# A nanobody against an MmcQ/YjbR family protein

Let us begin with a glutamate. It sat just before a helix on our target, an MmcQ/YjbR family DNA-binding protein from Streptosporangium, and three consecutive residues of the starting nanobody offered it backbone hydrogen bonds. All the structures and binding effects we will discuss were computed, and none was measured.

Here is the target: MAVVDDVRALGIELERSYHAYVRGRLKFRVGQIVYAAFSVDESVMGFAFPKEERAALVVGDPRKFQMPAASELRFNWVHADLALLEPAEAREFVVDAWRMVVPNKLSRAYDLAHPDGPG

And the starting nanobody: EVQLVESGGGLVQPGGSLRLSCAASGRTSGTALLAWFRQAPGQEREFVAGILWLTRRPLYADSVRGRFTNSRDNSKNTLYLQMNSLRAEDTAVYYCAALPTETALRYYVTDEDFYWGQGTLVTVSS

A model of the two together, with the target as the first chain:
Amino acid sequence: MAVVDDVRALGIELERSYHAYVRGRLKFRVGQIVYAAFSVDESVMGFAFPKEERAALVVGDPRKFQMPAASELRFNWVHADLALLEPAEAREFVVDAWRMVVPNKLSRAYDLAHPDGPG
Amino acid sequence: EVQLVESGGGLVQPGGSLRLSCAASGRTSGTALLAWFRQAPGQEREFVAGILWLTRRPLYADSVRGRFTNSRDNSKNTLYLQMNSLRAEDTAVYYCAALPTETALRYYVTDEDFYWGQGTLVTVSS
Repeated sequence: MAVVDDVRALGIELERSYHAYVRGRLKFRVGQIVYAAFSVDESVMGFAFPKEERAALVVGDPRKFQMPAASELRFNWVHADLALLEPAEAREFVVDAWRMVVPNKLSRAYDLAHPDGPG
Repeated sequence: EVQLVESGGGLVQPGGSLRLSCAASGRTSGTALLAWFRQAPGQEREFVAGILWLTRRPLYADSVRGRFTNSRDNSKNTLYLQMNSLRAEDTAVYYCAALPTETALRYYVTDEDFYWGQGTLVTVSS
């Protein structure tokens, strides 16, 4: 079962990535783009995910994954209940969200440095 | 606009293996999810496994994770489900299903939004 500390380090270690807190909520950013964000109690992770496939992801496990608020539907965004993810699963989602907000060159450089994934 | 034909069902002993195939034809380029569902008698249809088209991410229900492997043969437009370590509770009619990309953008997705195959029966029994 995952908690924010299973992914917290990735928010700094990934190229161009940093932490921000906005109104008590932890966010991972590249530049001005938020690619992961956590609820105040850190039980829910919102993360960048292709909107063309997020309903399909939710179909696969509606307890783990939830559609974002109706006002957020135009964004590439989805929610997960962290407690229902394995830590390695949560780390993979965070890295994939980061890939969506960096140039492909950085994503490929990450793969070369981590042939077994984010650990 | 998508036709799905399942095959490979049958009778198998507990602990055995079986491989299901789903041949897809028609307009497949607009698919967000190609998946397997199953329905046992008296139960609701449940998601088993699938592959997201854009991200290529495999998805598995917790009950089958580690035992079932799905894969796609792009040259034949075929989705496979390799089922290992089969148990009596895996007995069901297995359906191949496709969720179109346009429908996958909706806020709510229901069974009526999928294209469904005819189903193939898998029985796990001594």

Numbering runs sequentially along each chain, with no antibody scheme. That glutamate was target Glu53, held by the binder's CDR2 loop, while all three CDR loops met the helix that followed. Each trial mutated the best design so far, the baseline, and was compared with it.

## Around the target helix

The first trial put asparagine in place of Tyr107 and alanine in place of Val109, both in CDR3. The tyrosine had rested on target Ala70 and Leu73, the valine on Val59. The pair underperformed in silico. Asn107 hydrogen-bonded to target Arg54 and touched Met67 and Leu73, while Ala109 hardly reached Val59. New polar contacts evidently guaranteed nothing, though neither mutation could be blamed alone.

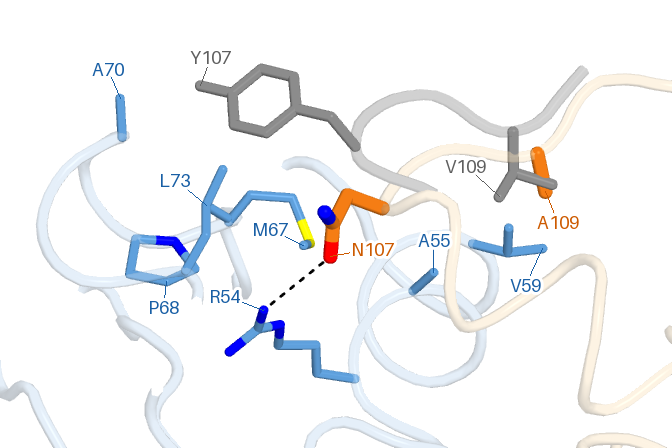
Binder Asn107 and Ala109 near target Arg54, Val59, Met67 and Leu73, with old side chains gray, new ones orange and target residues blue. The close-ups each come from a single predicted structure, whose polar contacts are dashed; the text counts only contacts that most of the models share.

Next came valine in place of Leu52 in CDR2 and phenylalanine in place of Leu99 in CDR3. Both leucines had touched target Ala56, and Leu52 also Glu53. This design came out far behind in the prediction. It could not be placed reliably on the target, so there were no contacts to explain why.

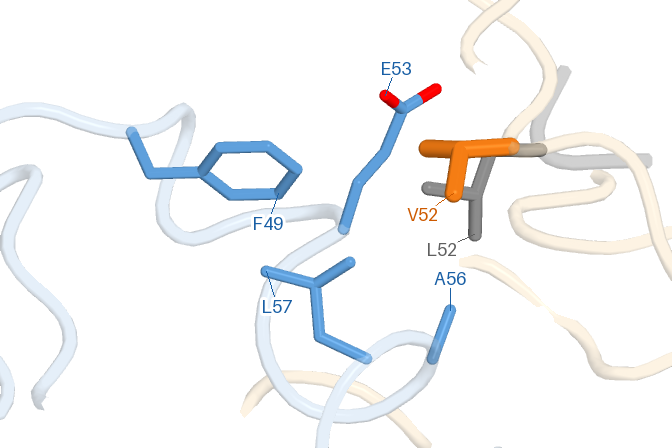
Valine in place of binder Leu52, with target Phe49, Glu53, Ala56 and Leu57.

What about phenylalanine in place of Leu33 in CDR1, with valine in place of Thr101 in CDR3? The originals had lain against target Ala56 and Glu52, respectively. The prediction put this variant behind. Both contacts survived, but binder Leu52 shifted from target Ala56 to Phe49, perhaps because the new ring crowded the space around that alanine.

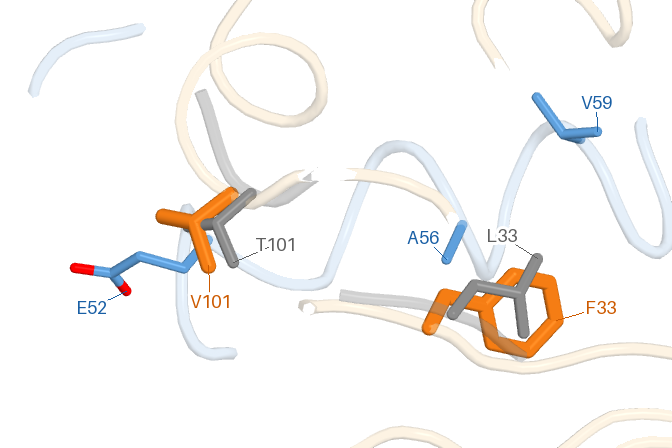
Binder Phe33 and Val101, with target Glu52, Ala56 and Val59.

The following trial put arginine in place of Leu52 and lysine in place of Leu54. Binder Leu52 had covered target Glu53 and Ala56, while Leu54 had touched Pro50 and Glu53, bonding to the latter through its backbone. The result underperformed badly in silico, with no dependable binding arrangement. Positive charges near a glutamate sound attractive, but these positions may have been too enclosed for them.

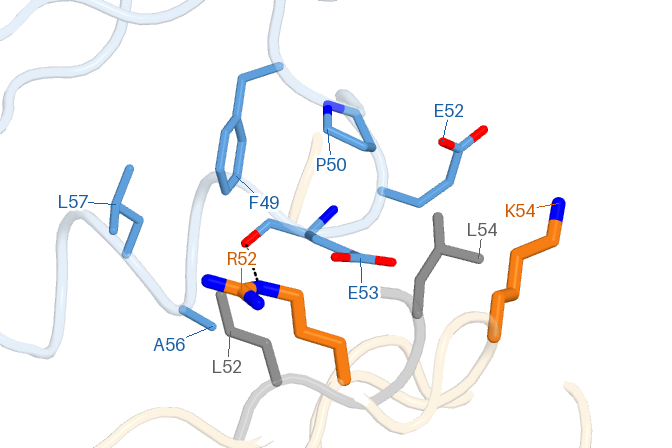
Binder Arg52 and Lys54, with target Pro50, Glu53, Ala56 and Leu57.

Then came isoleucine in place of Leu33 and phenylalanine in place of Leu52, two binder residues that shared target Ala56, with Leu52 also on Glu53. The prediction was about level, and the baseline stayed. Ile33 kept its contact, and Phe52 added target Phe49 and Leu57. There seemed to be room for a larger nonpolar group at binder position 52, though the pair gained nothing from it.

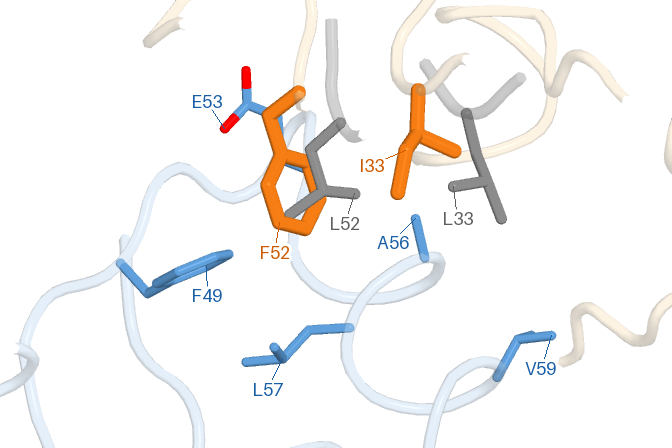
Binder Ile33 and Phe52, with target Phe49, Glu53, Ala56 and Leu57.

Now consider serine in place of both binder Leu59, which had packed against target Leu57, and Thr101, which had met Glu52. This trial came out behind in the prediction. Ser59 only grazed target Gly60, and Ser101 only grazed Glu52. These small polar side chains probably left too much surface uncovered.

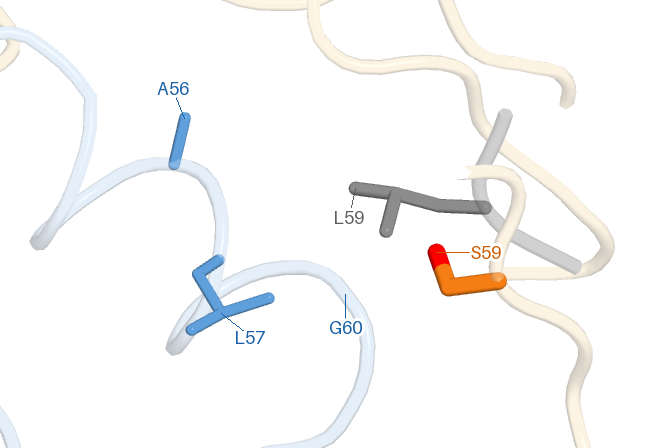
Serine in place of binder Leu59, with target Ala56, Leu57 and Gly60.

## The loops around target Glu53

Still on the starting design, a trial put leucine in place of Trp53 and isoleucine in place of Leu54. Both CDR2 residues had made backbone hydrogen bonds to target Glu53, and Leu54 had also leaned on that glutamate and Pro50. The pair outperformed in silico and became the baseline. Both bonds remained, while Ile54 touched target Glu53 but no longer Pro50. The contacts did not explain the gain; possibly the new side chains suited the loop's shape better.

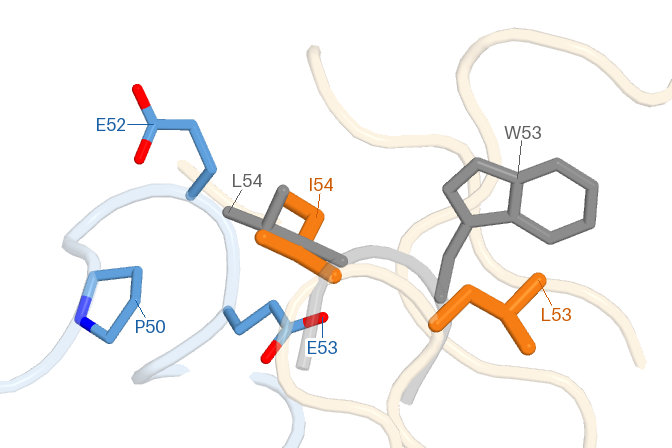
Binder Leu53 and Ile54, with target Pro50, Glu52 and Glu53.

From there came isoleucine in place of Leu52 and methionine in place of Leu53. The first binder leucine now touched target Glu53, Ala56 and Leu57, and the second bonded to Glu53. In the prediction, this fell behind. Ile52 kept the same partners, but Met53 scarcely met the glutamate, and binder Thr55 lost one of its hydrogen bonds to it. A loosened hold on target Glu53 was a plausible cause.

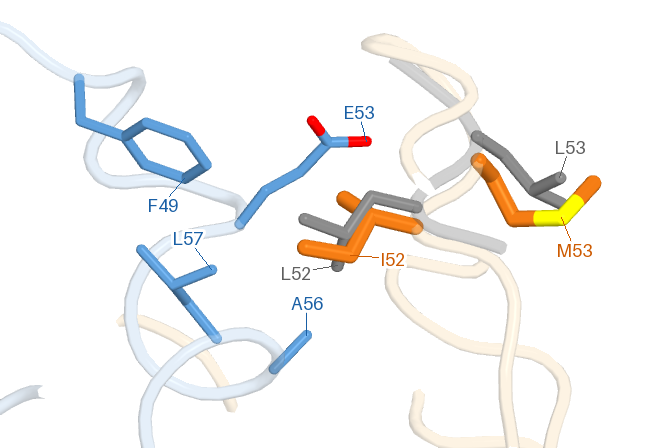
Binder Ile52 and Met53, with target Phe49, Glu53, Ala56 and Leu57.

A single mutation followed, glutamate in place of binder Leu33, which had sat on target Ala56. It underperformed severely in silico, and no convincing complex emerged. A carboxylate there would presumably have shed water to face a methyl group, with the negative charge of target Glu53 nearby.

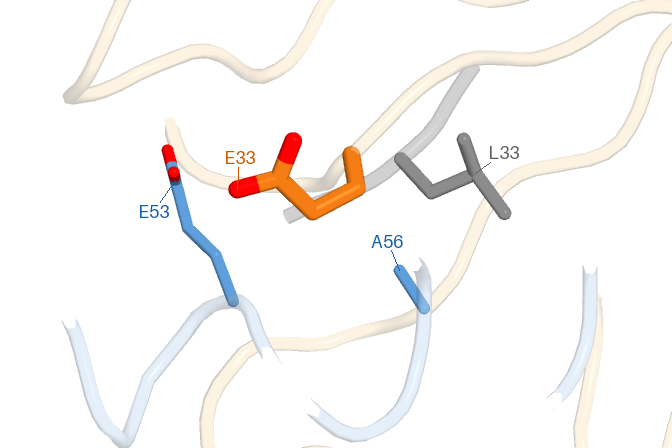
Glutamate in place of binder Leu33, with target Glu53 and Ala56.

## CDR3 and the start of the helix

Turn now to glycine in place of binder Ala104, which had only brushed target Lys51, Glu52 and Ala55. This came out ahead in the prediction and was carried forward. Gly104 made a backbone hydrogen bond to target Arg54. Elsewhere, binder Ala32 reached target Glu53, and binder Phe114 took over from Val109 on target Val59. Removing a methyl group may have let the loop settle more comfortably.

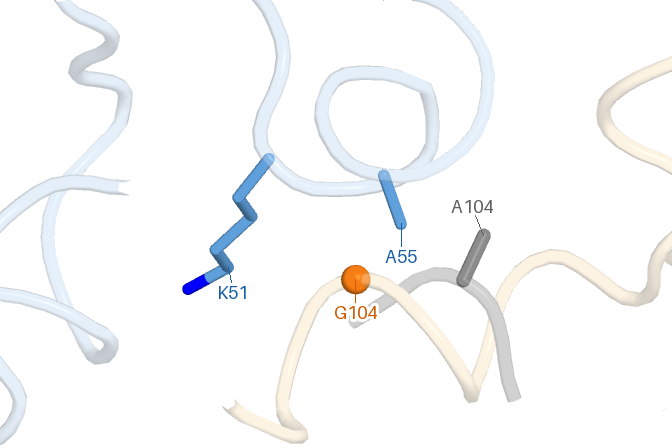
Glycine in place of binder Ala104, the old binder laid onto the new pose, with target Lys51 and Ala55.

The next trial put lysine in place of Thr101 and proline in place of Tyr107. The binder's threonine had touched target Glu52, and its tyrosine now lay on Met67 and Leu73. This design outperformed the baseline in silico and replaced it. Lys101 packed against target Glu52, Pro107 made only glancing contact, and binder Val109 regained target Val59. Lysine may have suited its acidic neighbour, although no salt bridge appeared, or proline may have stiffened the loop.

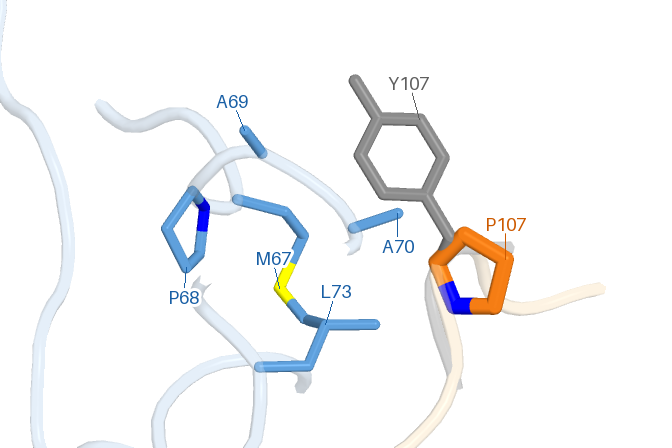
Proline in place of binder Tyr107, with target Met67, Ala70 and Leu73.

## The target's Pro50 to Ala56 stretch and its surroundings

Take methionine in place of Thr55, with tryptophan in place of Thr103. Binder Thr55 had touched target Pro50 and held Glu53 through both backbone and side chain, whereas Thr103 had merely skimmed Ala55. The prediction placed the pair far behind. Met55 reached target Phe49, Pro50 and Asp96 but kept only the backbone bond to Glu53, and Trp103 made little contact. Losing the hydroxyl at position 55 probably mattered, though the tryptophan could have contributed.

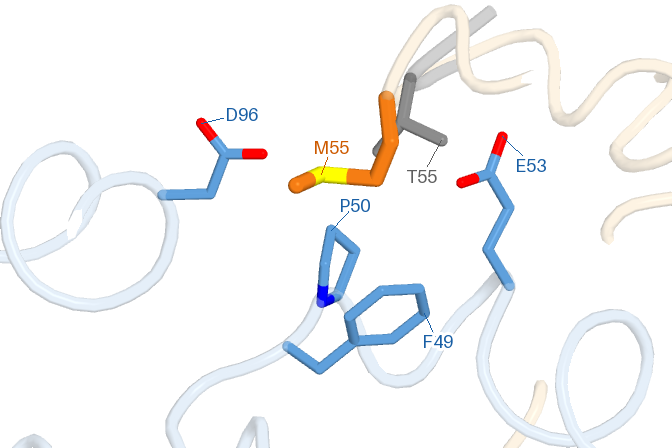
Methionine in place of binder Thr55, with target Phe49, Pro50, Glu53 and Asp96.

Another trial put serine in place of both Gly30 in CDR1 and Pro58 in CDR2, neither of which had consistently touched the target. It finished roughly even in silico and was not kept. The serines made no lasting contact either, which likely explained the indifference.

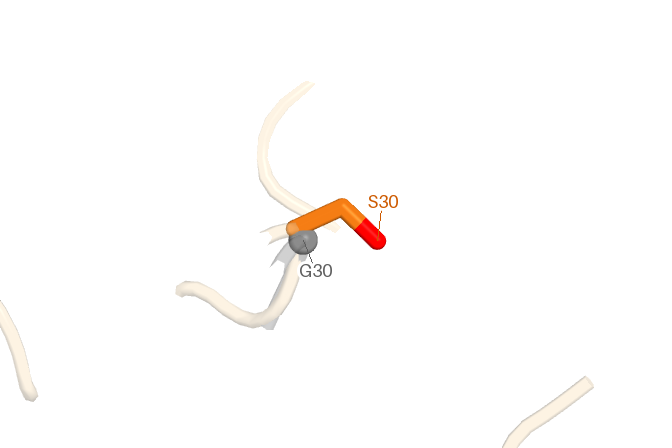
Serine in place of binder Gly30, with no target residue close enough to draw.

Then we had lysine in place of Thr103 and threonine in place of Tyr108. Of these CDR3 residues, the first had skimmed target Ala55 and the second had no regular partner. The variant underperformed in silico. Neither new residue engaged the target, and binder Gly104 lost its bond to target Arg54, suggesting that residues with little contact can still help position the loop.

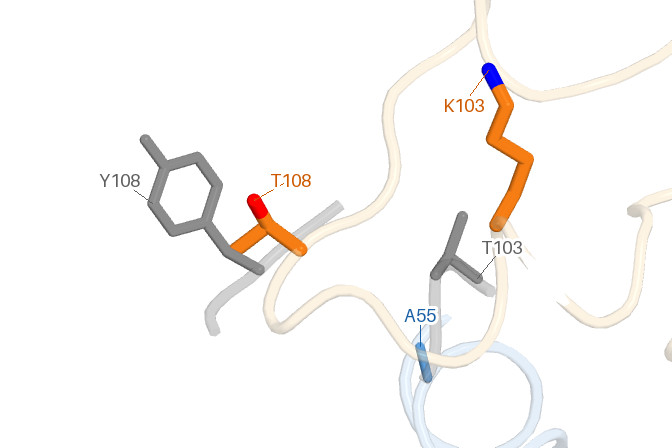
Binder Lys103 and Thr108, with target Ala55.

And histidine in place of Ala32? That CDR1 alanine had been tucked against target Glu53. This mutation alone came out far behind in the prediction. His32 hydrogen-bonded to the backbone of target Glu52 and touched Glu52, Glu53 and Ala56. The added contacts did not explain the loss, though a bulky polar ring may have been costly to bury there.

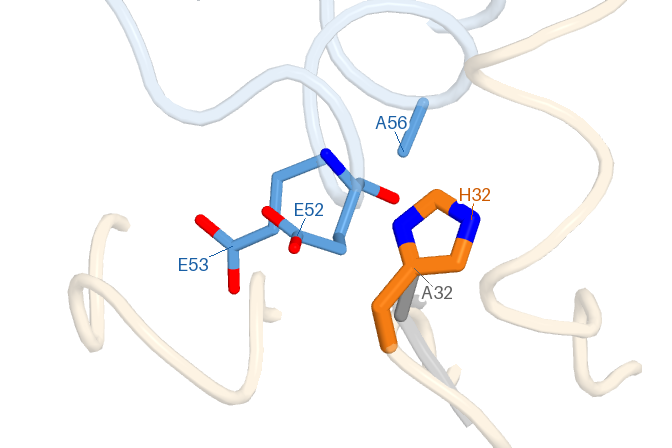
Histidine in place of binder Ala32, with target Glu52, Glu53 and Ala56.

Next were threonine in place of binder Leu52, which had covered target Glu53 and Ala56, and alanine in place of binder Gly104, which had bonded to Arg54. Together they underperformed in silico. Ala104 kept the backbone bond, so that bond did not strictly require glycine. Binder Thr52 and Leu99 were both out of contact with target Ala56, pointing to poorer nonpolar packing as a possible cause.

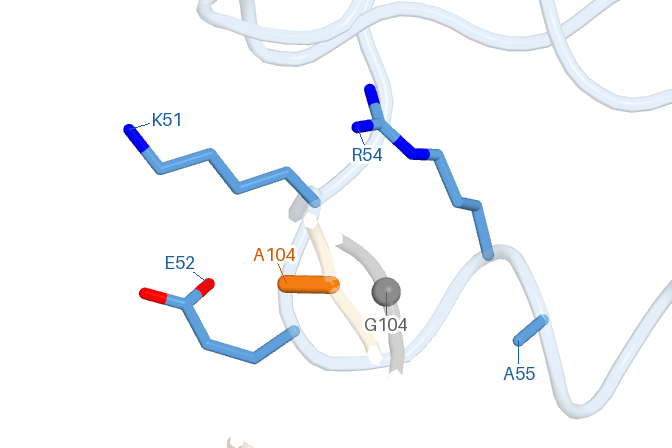
Alanine in place of binder Gly104, with target Lys51, Glu52, Arg54 and Ala55.

A further trial put histidine in place of Ile54 and isoleucine in place of Thr103. Binder Ile54 had packed against and bonded to target Glu53, while Thr103 had brushed Ala55. The prediction left this design behind. Those contacts all persisted, so they offered no clear explanation, although position 54 may have preferred a nonpolar side chain.

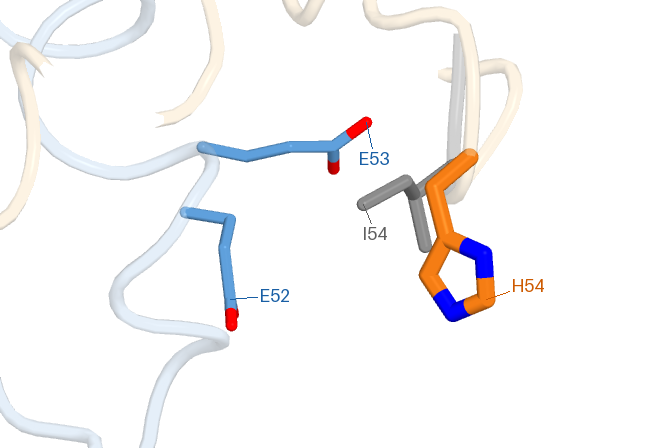
Histidine in place of binder Ile54, with target Glu52 and Glu53.

## The whole interface

The best design, then, carried five mutations, giving the binder Leu53, Ile54, Lys101, Gly104 and Pro107. It came out far ahead of the start in the prediction, with a confidently modelled interface.

Its sequence was: EVQLVESGGGLVQPGGSLRLSCAASGRTSGTALLAWFRQAPGQEREFVAGILLITRRPLYADSVRGRFTNSRDNSKNTLYLQMNSLRAEDTAVYYCAALPKETGLRPYVTDEDFYWGQGTLVTVSS

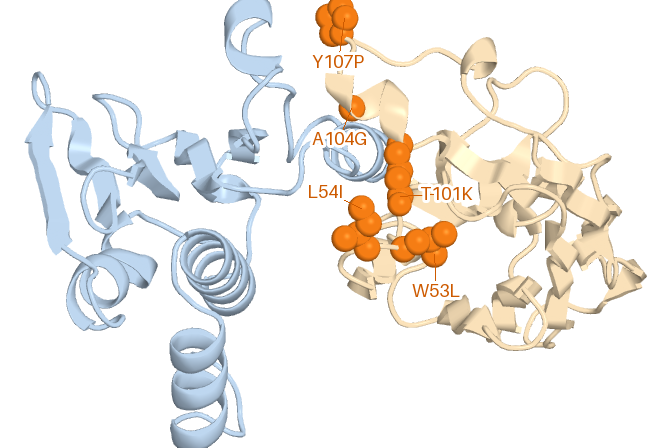
The final complex, with the target pale blue, the binder pale orange and side chains that differ from the start as orange spheres.

So what did this target want? The predictions favored a CDR2 that held target Glu53 through the backbone of binder positions 53 to 55, with leucine and isoleucine followed by a threonine supplying its hydroxyl. Along the helix they favored nonpolar cover: binder leucines 33, 52 and 99 around target Ala56, binder Leu59 on target Leu57, and binder Val109 and Phe114 on target Val59. They also favored small residues at binder positions 32 and 104, and lysine at 101 together with proline at 107, a pair whose contributions were never separated.

The clearest things to avoid, from single mutations, were glutamate at binder position 33 and histidine at 32. Paired mutations also cast doubt on charged or beta-branched residues at 52, polar ones at 54, and losing the hydroxyl at 55. Extra contacts alone did not promise better predicted binding, and every design that moved ahead kept its hydrogen bonds to that one glutamate.